# Fitting a nanobody to a ubiquitin-like domain

How can a binder cover oily side chains while also accommodating the charges beside them? This site, on a ubiquitin-like domain-containing protein from Eubacteriales, poses that problem by mixing tryptophan, methionine and leucine with arginine and lysine. The binder is a 119-residue nanobody. All structures here are modeled, and every effect on binding is a prediction, not a measurement.

Target sequence: MIQVWVPGLGREFEFVLPDSMRIHQLVKLMAKILMEEYPESNAQSQELRLVEKQTLLALHPRNTVAESGMADGKEYMLM

Starting nanobody: EVQLVESGGGLVQPGGSLRLSCAASGRTSSILVVGWFRQAPGQEREFVALIMWRSGATDYSDSAKGRFTISRDNAKNTVYLQMNSLKPEDTGVYFCAAGVDTDTQYPYWGQGTQVTVSS

A model of the two together, with the target as the first chain:
């Protein structure tokens, strides 16, 4: 389970992710969910990235969840 | 490329205040987020606070909440960290870092400014 903060909404979400999912797929999924639940977010019209809070490193879109080192205890931002 | 210069560090008594500045220059339009981090001798660098460059949204570490405020002056490309109610455990070198919209995926770092809280 990972936590993702969405600064534009001031909201935090929790996700359970397959290790094989690639970051670009995850970002598209998150954007779709946000548009469906928060249409005012305008998430699908934005170029969004996942960034690890503790390092400010952006996760590479082509890497998988496993390759990115995503783990419980790390915090992420969708921005 | 982005360059960051920290300033405002110094020696202060417990309970005191300091305001740190992080002046950004270069390709500042590529900045997504600016954060403050600190490192005490013999310890790992730790997150203190961040601010989103465009939206102004902020987040804080547990140790910073309620005592520190991060802000940005839109006109000056400068991010501030107002530190109040300082404690000896806040002692360390404070760095600002900028996450940018590039293929490199790594942040730019300043050189750091020393903050010492001692009676």
């Amino acid at each position: 389970m990972i936590q993702v903060w969405v600064p534009g909404l001031g909201r935090e979400f929790e996700f359970v992710l397959p290790d094989s999912m690639r970051i670009h797929q995850l970002v598209k999924l998150m954007a779709k969910i946000l548009m469906e639940e928060y249409p005012e977010s305008n998430a699908q019209s934005q170029e969004l990235r996942l960034v690890e809070k503790q390092t400010l490193l952006a996760l590479h879109p082509r890497n998988t969840v496993a390759e990115s080192g995503m783990a419980d205890g790390k915090e992420y931002m969708l921005m | 490329e982005v360059q960051l210069v920290e300033s405002g560090g110094g020696l202060v008594q417990p309970g005191g205040s300091l305001r740190l500045s992080c002046a950004a220059s270069g390709r500042t339009s590529s900045i997504l987020v600016v954060g403050w981090f600190r490192q005490a001798p013999g310890q790992e660098r730790e997150f203190v606070a961040l601010i989103m460059w465009r939206s102004g949204a902020t987040d804080y570490s547990d140790s910073a909440k309620g005592r520190f405020t991060i802000s940005r002056d839109n006109a000056k490309n400068t991010v501030y960290l107002q530190m109040n109610s300082l404690k000896p455990e806040d002692t360390g070198v404070y760095f600002c870092a900028a996450g940018v919209d590039t293929d490199t995926q790594y942040p730019y770092w300043g050189q750091g400014t020393q903050v010492t809280v001692s009676s």

Numbering runs sequentially along each chain and follows no antibody scheme. CDR1, CDR2 and CDR3 are the nanobody's binding loops. Every substitution is in the binder, and each variant is compared with the parent sequence, the best design up to that point.

## CDR2 and the surface around target W5

Does a variant with L50F, D101Y and Y106D bind better than the parent sequence? No, it is predicted to bind more poorly. In the parent, binder L50 rests against target W5, K53 and M77, binder D101 forms a salt bridge with target R49, and binder Y106 grazes target L57. Tyrosine cannot supply that bridge, but the variant has no reliable pose to show which change matters.

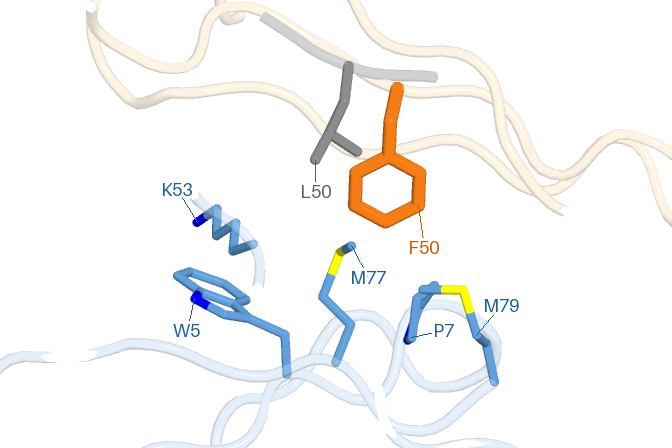
L50F near target W5, P7, K53, M77 and M79, with the old side chain gray, the new one orange and target residues blue. In every panel, a dashed line is a polar contact in that particular model; only those that persist from model to model count as bonds in the text.

Are G35A, A57P and T102L together expected to raise or lower affinity? They are expected to lower it. Binder A57 originally lies against target W5 and P7, while binder G35 hardly reaches target L56 and binder T102 has no steady partner. Proline may constrain CDR2 unfavorably, although the variant's placement is too uncertain to tell.

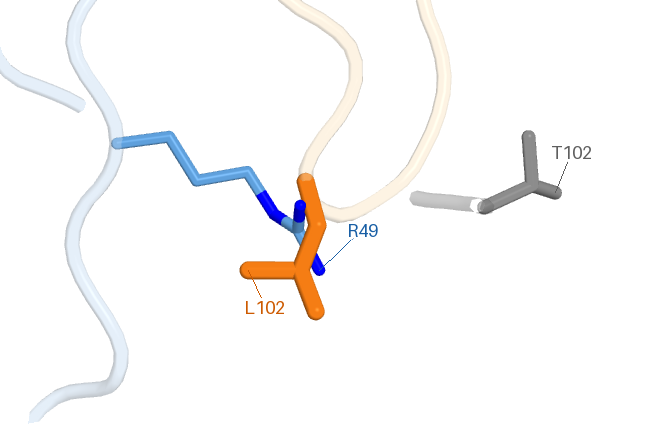
T102L near target R49, with the variant overlaid on the parent's pose.

Would L50K, T58M and G99D make the binder better? Probably not; it looks worse, and no dependable pose emerges. Binder T58 and G99 only brush the target in the parent. Lysine at binder position 50 would bring a positive charge to a largely nonpolar patch beside target K53, a plausible but unisolated cause.

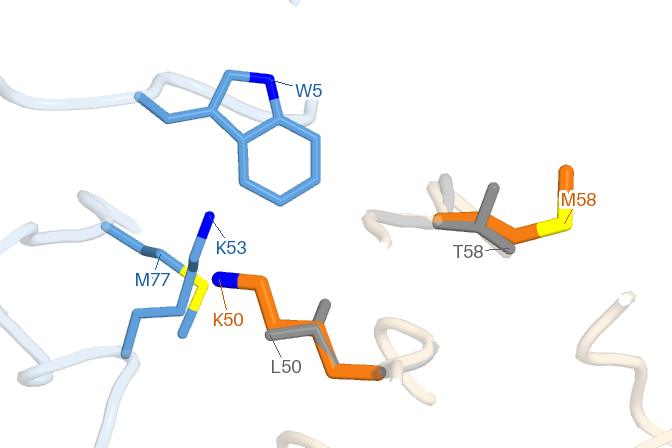
L50K and T58M near target W5, K53 and M77, overlaid on the parent's pose.

Would you keep or drop L50F on its own? Drop it; predicted binding suffers. Leucine's packing against target W5, K53 and M77 gives way to an uncertain pose. Phenylalanine is also hydrophobic, so the likely difficulty is the size or shape of its ring. The starting design remains the parent.

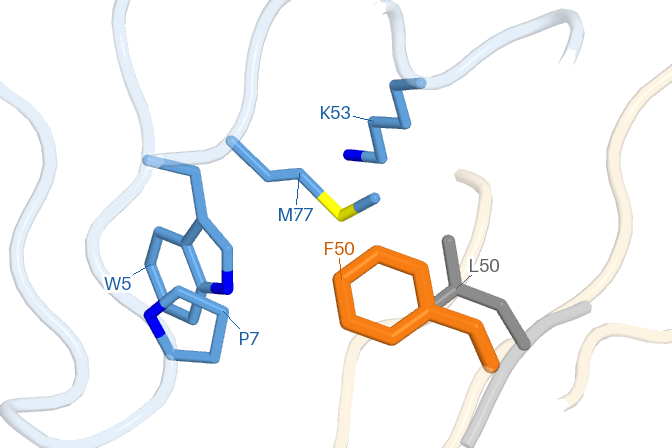
L50F beside target W5, P7, K53 and M77.

## CDR3 along the target's loop

Is the version with Q105L and Y106E a better binder? Yes, it is predicted to be far better, and it becomes the parent sequence. Like the glutamine before it, binder L105 lies against target A58 and H60 and makes a backbone-to-backbone hydrogen bond with A58. Binder E106 packs against target L57, which tyrosine only skimmed.

Elsewhere, binder L32 gains contact with target M79 and binder F37 with target T55. Target R49 loses its salt bridge to binder D101 but hydrogen-bonds to the backbone of binder V100. The interface seems to settle into a better fit, though neither substitution can take the credit alone.

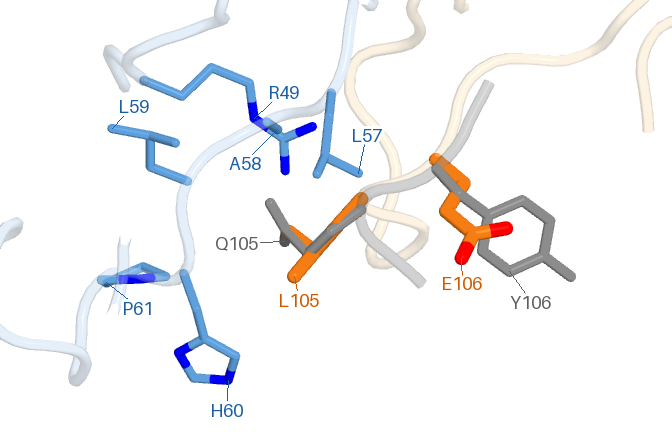
Q105L and Y106E beside target R49, L57, A58, L59, H60 and P61.

Should L32W, D101Y and E106Q enhance or reduce affinity? A large reduction is expected. Binder W32 reaches target V51 and M77 as well as M79, but binder V33 loses M79. Binder Y101 finds no steady partner where aspartate grazed target R49, and binder Q106 still touches target L57. The tryptophan may displace its neighbor, and the removal of negative charge may also matter.

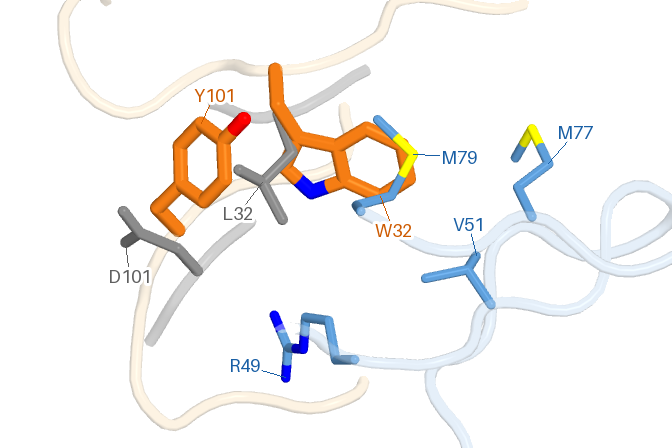
L32W and D101Y near target R49, V51, M77 and M79.

Would T102S and P107I improve the binder? Probably not; it looks much worse, with no trustworthy pose. In the parent, the backbone of binder T102 hydrogen-bonds to target R49, and binder P107 sits against target L56. Serine could make the same backbone bond, so suspicion falls on losing proline's rigid ring.

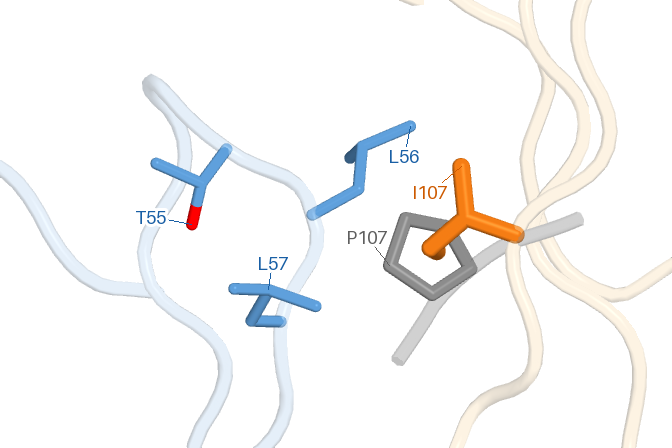
P107I beside target T55, L56 and L57.

## Contacts from CDR1 and CDR2

Is A57Q worth keeping? It could go either way; predicted binding hardly shifts, and the parent stays. Binder A57 touches target W5, whereas glutamine lies against target P7 and hydrogen-bonds to the backbone of target G8. A new hydrogen bond need not help, since polar groups must give up water to form it.

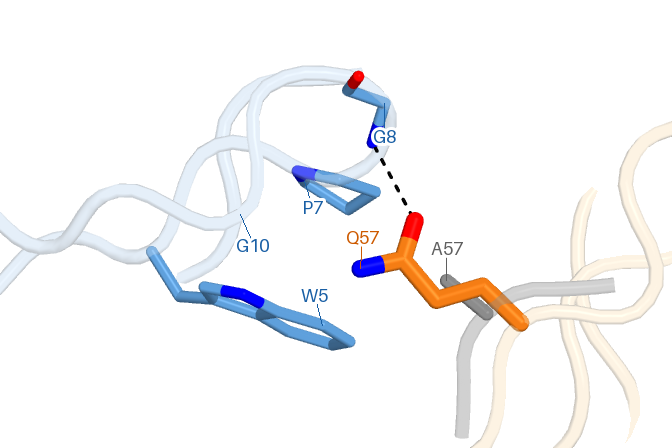
A57Q near target W5, P7, G8 and G10.

Do L50F and D59Y give a better binder? No, the prediction is a far poorer one. Binder F50 keeps leucine's partners, but binder Y59 replaces the salt bridge to target K53 with a hydrogen bond and packing. Binder F47 loses target K53, and binder M52 loses target M77. The rings may crowd their neighbors, and because L50F is unfavorable alone, the cost of the lost bridge is unknown.

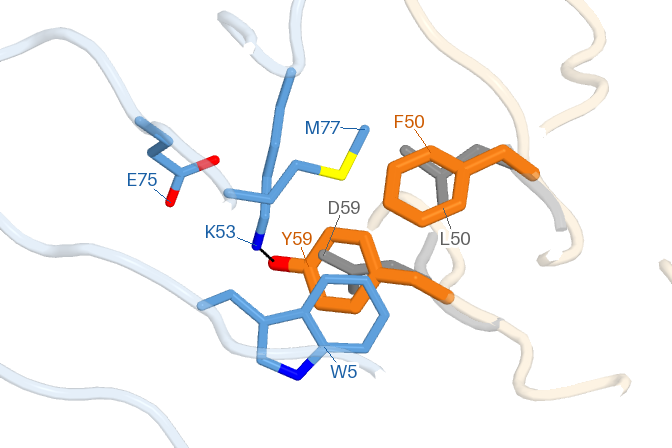
L50F and D59Y beside target W5, K53, E75 and M77.

Is L32D expected to strengthen or weaken binding? Neither, so it is not carried forward. Binder position 32 exchanges packing on target M79 for a salt bridge with target R49, while binder T102 loses its backbone bond to that arginine. The gain and losses appear to cancel.

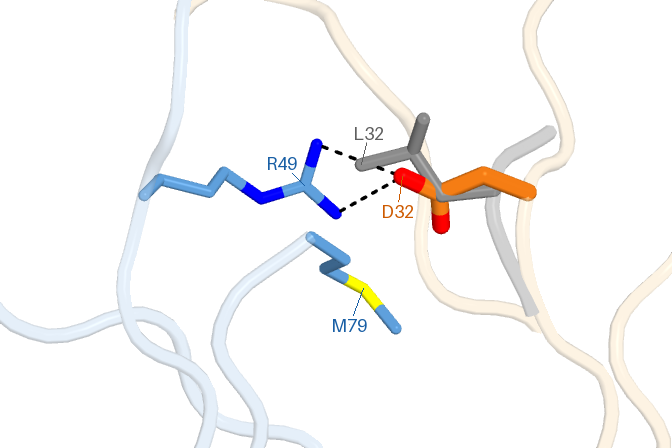
L32D with target R49 and M79.

## CDR3 around target R49 and L56

Would T58V, E106R and P107Y help? Probably not; the variant looks much worse and cannot be placed with confidence. Binder T58 is marginal in the parent, but binder E106 and P107 cover target L57 and L56. Reversing a charge and replacing proline with a large aromatic residue could each disturb that stretch.

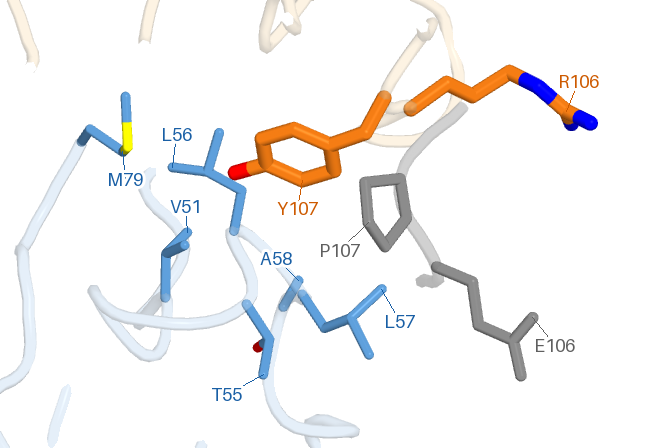
P107Y and E106R near target V51, T55, L56, L57, A58 and M79.

Would you keep a variant with D101E and P107V? Drop it; modeled binding weakens. Binder E101 forms a salt bridge with target R49, which the shorter aspartate only grazed. Binder V107 still touches target L56, and binder L105 gains R49. However, binder V33, F37 and M52 lose target L56, T55 and M77, respectively. This wider loosening may outweigh the new bridge.

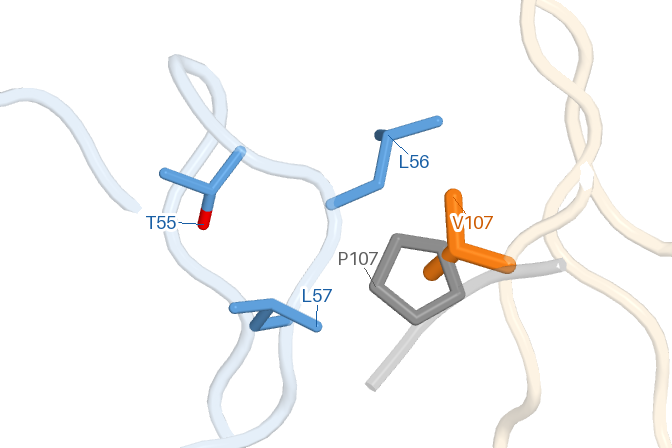
P107V beside target T55, L56 and L57.

Does combining A57Q, G99L and T104R produce a better binder? Yes, according to the prediction, and all three pass into the parent sequence. Binder Q57 trades target W5 for packing and a backbone hydrogen bond at target P7. Binder L99 reaches target V51, where glycine only brushed target L56, and the backbone of binder R104 bonds to target R49, which threonine scarcely touched. Since A57Q alone is neutral, leucine's new hydrophobic contact is an appealing explanation, but it is never tested separately.

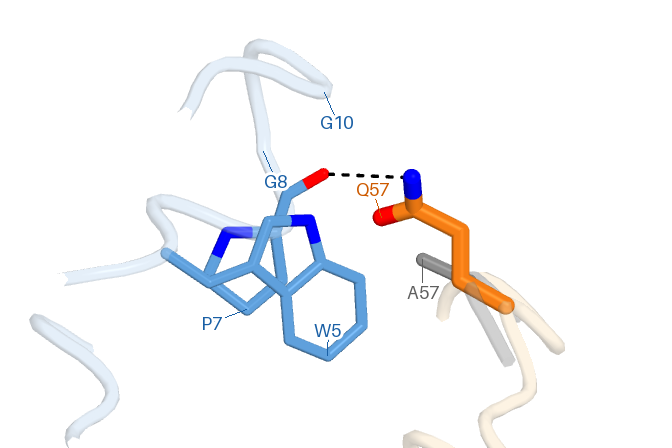
A57Q beside target W5, P7, G8 and G10.

Are G35D, D103P and E106D likely to enhance or reduce affinity? They are expected to reduce it sharply. Binder D35 presses a charge against oily target L56, which glycine barely reached, and binder D106 largely withdraws from target L57. Binder P103, replacing a residue with no steady contact, only grazes target R49. Binder V33 also loses L56, and binder M52 loses target W5 and M77. Both a poorly placed charge and a shortened side chain could contribute.

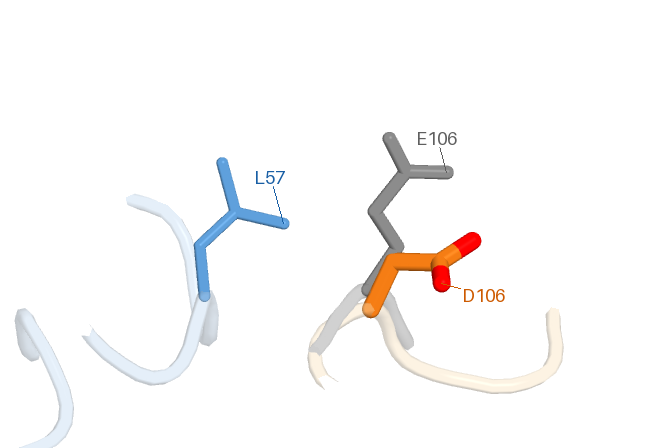
E106D near target L57.

Would T58F and R104E make the binder better? Probably not; it looks unchanged, and the parent stands. Binder position 58 still only skims target W5, and binder position 104 keeps its hydrogen bond to target R49. That bond uses the binder's backbone, which may explain why the charge reversal is tolerated.

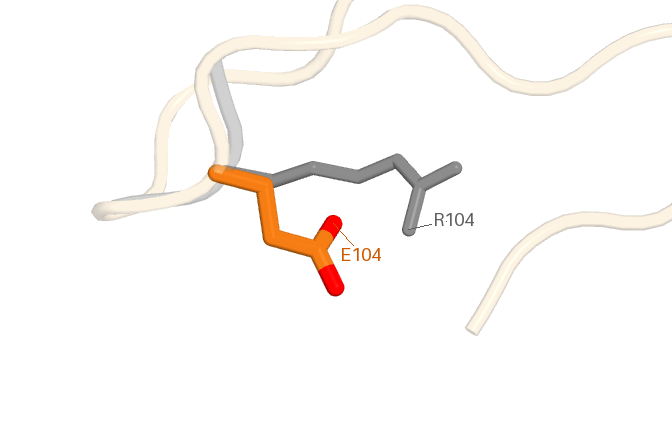
R104E, with no target residue near enough to be drawn.

Should L99D and R104D be kept or dropped? Drop them; predicted binding suffers. Binder D99 gives up target V51 for a salt bridge with target R49, while binder D104 retains the backbone bond. Binder P107 gains target L57, but binder V33 loses target L56 and binder F47 loses target Q54. With an acid apparently tolerated at position 104, lost hydrophobic packing at 99 is the likelier cause.

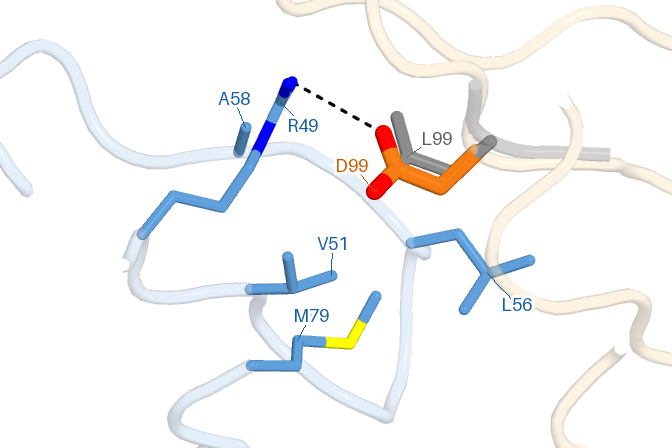
L99D among target R49, V51, L56, A58 and M79.

## Packing near target P7 and H60

Is the M52I version a better binder? Yes, it is predicted to be, and it becomes the parent. Isoleucine keeps methionine's contacts with target W5 and P7 but gives up target M77 and M79. Hydrogen bonds from binder Q57 to target P7 and from binder V100 to target R49 also disappear. The contacts do not explain the gain, though a less flexible side chain may cost less to fix in place.

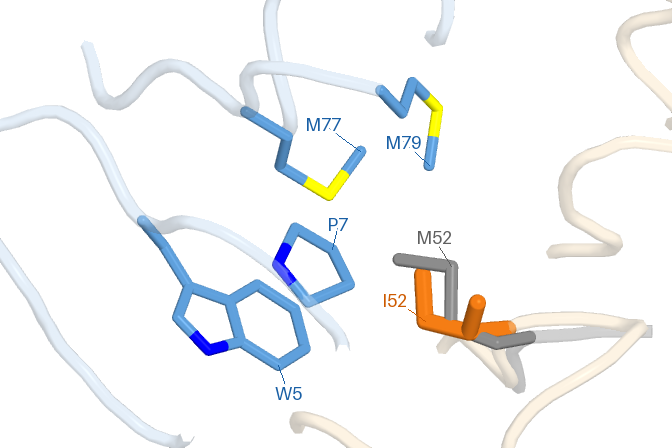
M52I near target W5, P7, M77 and M79.

Are I52M, L105W and E106Q expected to raise or lower affinity? They are expected to lower it greatly. Binder M52 regains target M77 and M79, and binder W105 adds target R49 and P61 to leucine's contacts. Binder Q106 stays against target L57, and binder V100 recovers its bond to R49. These added contacts leave the decline unexplained. Restoring methionine undoes a predicted gain, and the other substitutions may add to the cost.

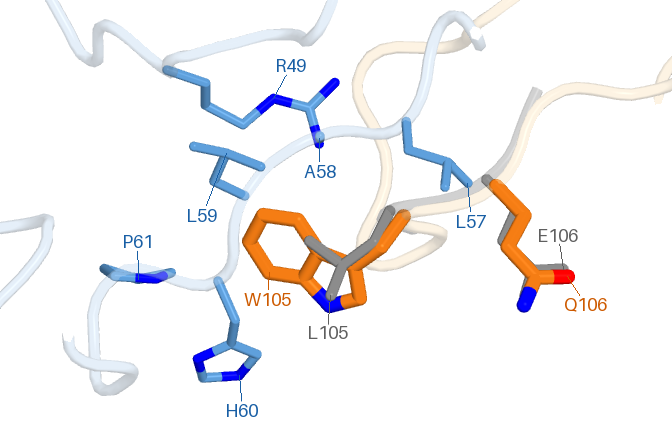
L105W and E106Q beside target R49, L57, A58, L59, H60 and P61.

## The whole interface

The best design carries M52I, A57Q, G99L, T104R, Q105L and Y106E. It is predicted to bind far better than the starting nanobody, although its modeled interface is only moderately certain.

Final sequence: EVQLVESGGGLVQPGGSLRLSCAASGRTSSILVVGWFRQAPGQEREFVALIIWRSGQTDYSDSAKGRFTISRDNAKNTVYLQMNSLKPEDTGVYFCAALVDTDRLEPYWGQGTQVTVSS

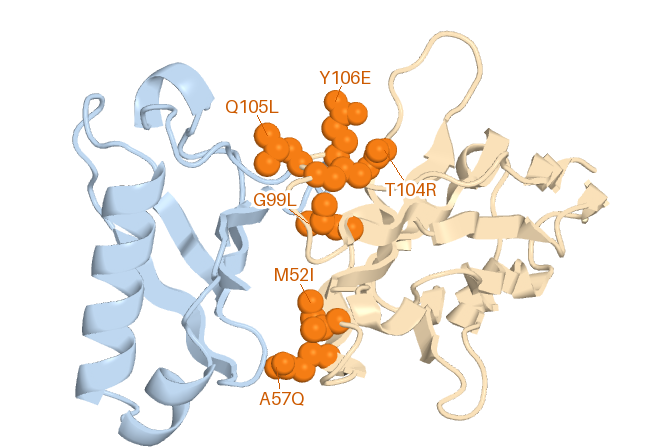
The final complex, with the target pale blue, the binder pale orange and side chains that differ from the start as orange spheres.

What does this target want? Around target W5, P7 and M77, the predictions favor aliphatic side chains, with leucine at binder position 50 and isoleucine at 52. Binder L32 and V33 cover target M79, binder L99 meets target V51, and binder D59 supplies an acid for target K53. Framework residues F37 and F47 lie along target K53 to L56, but neither is varied.

Along target L56 to H60, the favored binder stretch is L105, E106 and P107: a leucine whose backbone pairs with target A58, a glutamate long enough to reach target L57, and a proline against target L56. Every variant that replaces this glutamate or proline fares worse, though always with other changes present. Binder positions 58 and 104 appear more permissive.

The predictions argue against phenylalanine at binder position 50 and, less directly, against tryptophan at 32 or 105 and aspartate at 35 or 99. Added salt bridges to target R49 bring no net predicted gain in these variants, so the models favor preserving close hydrophobic packing over trading it for a charge pair.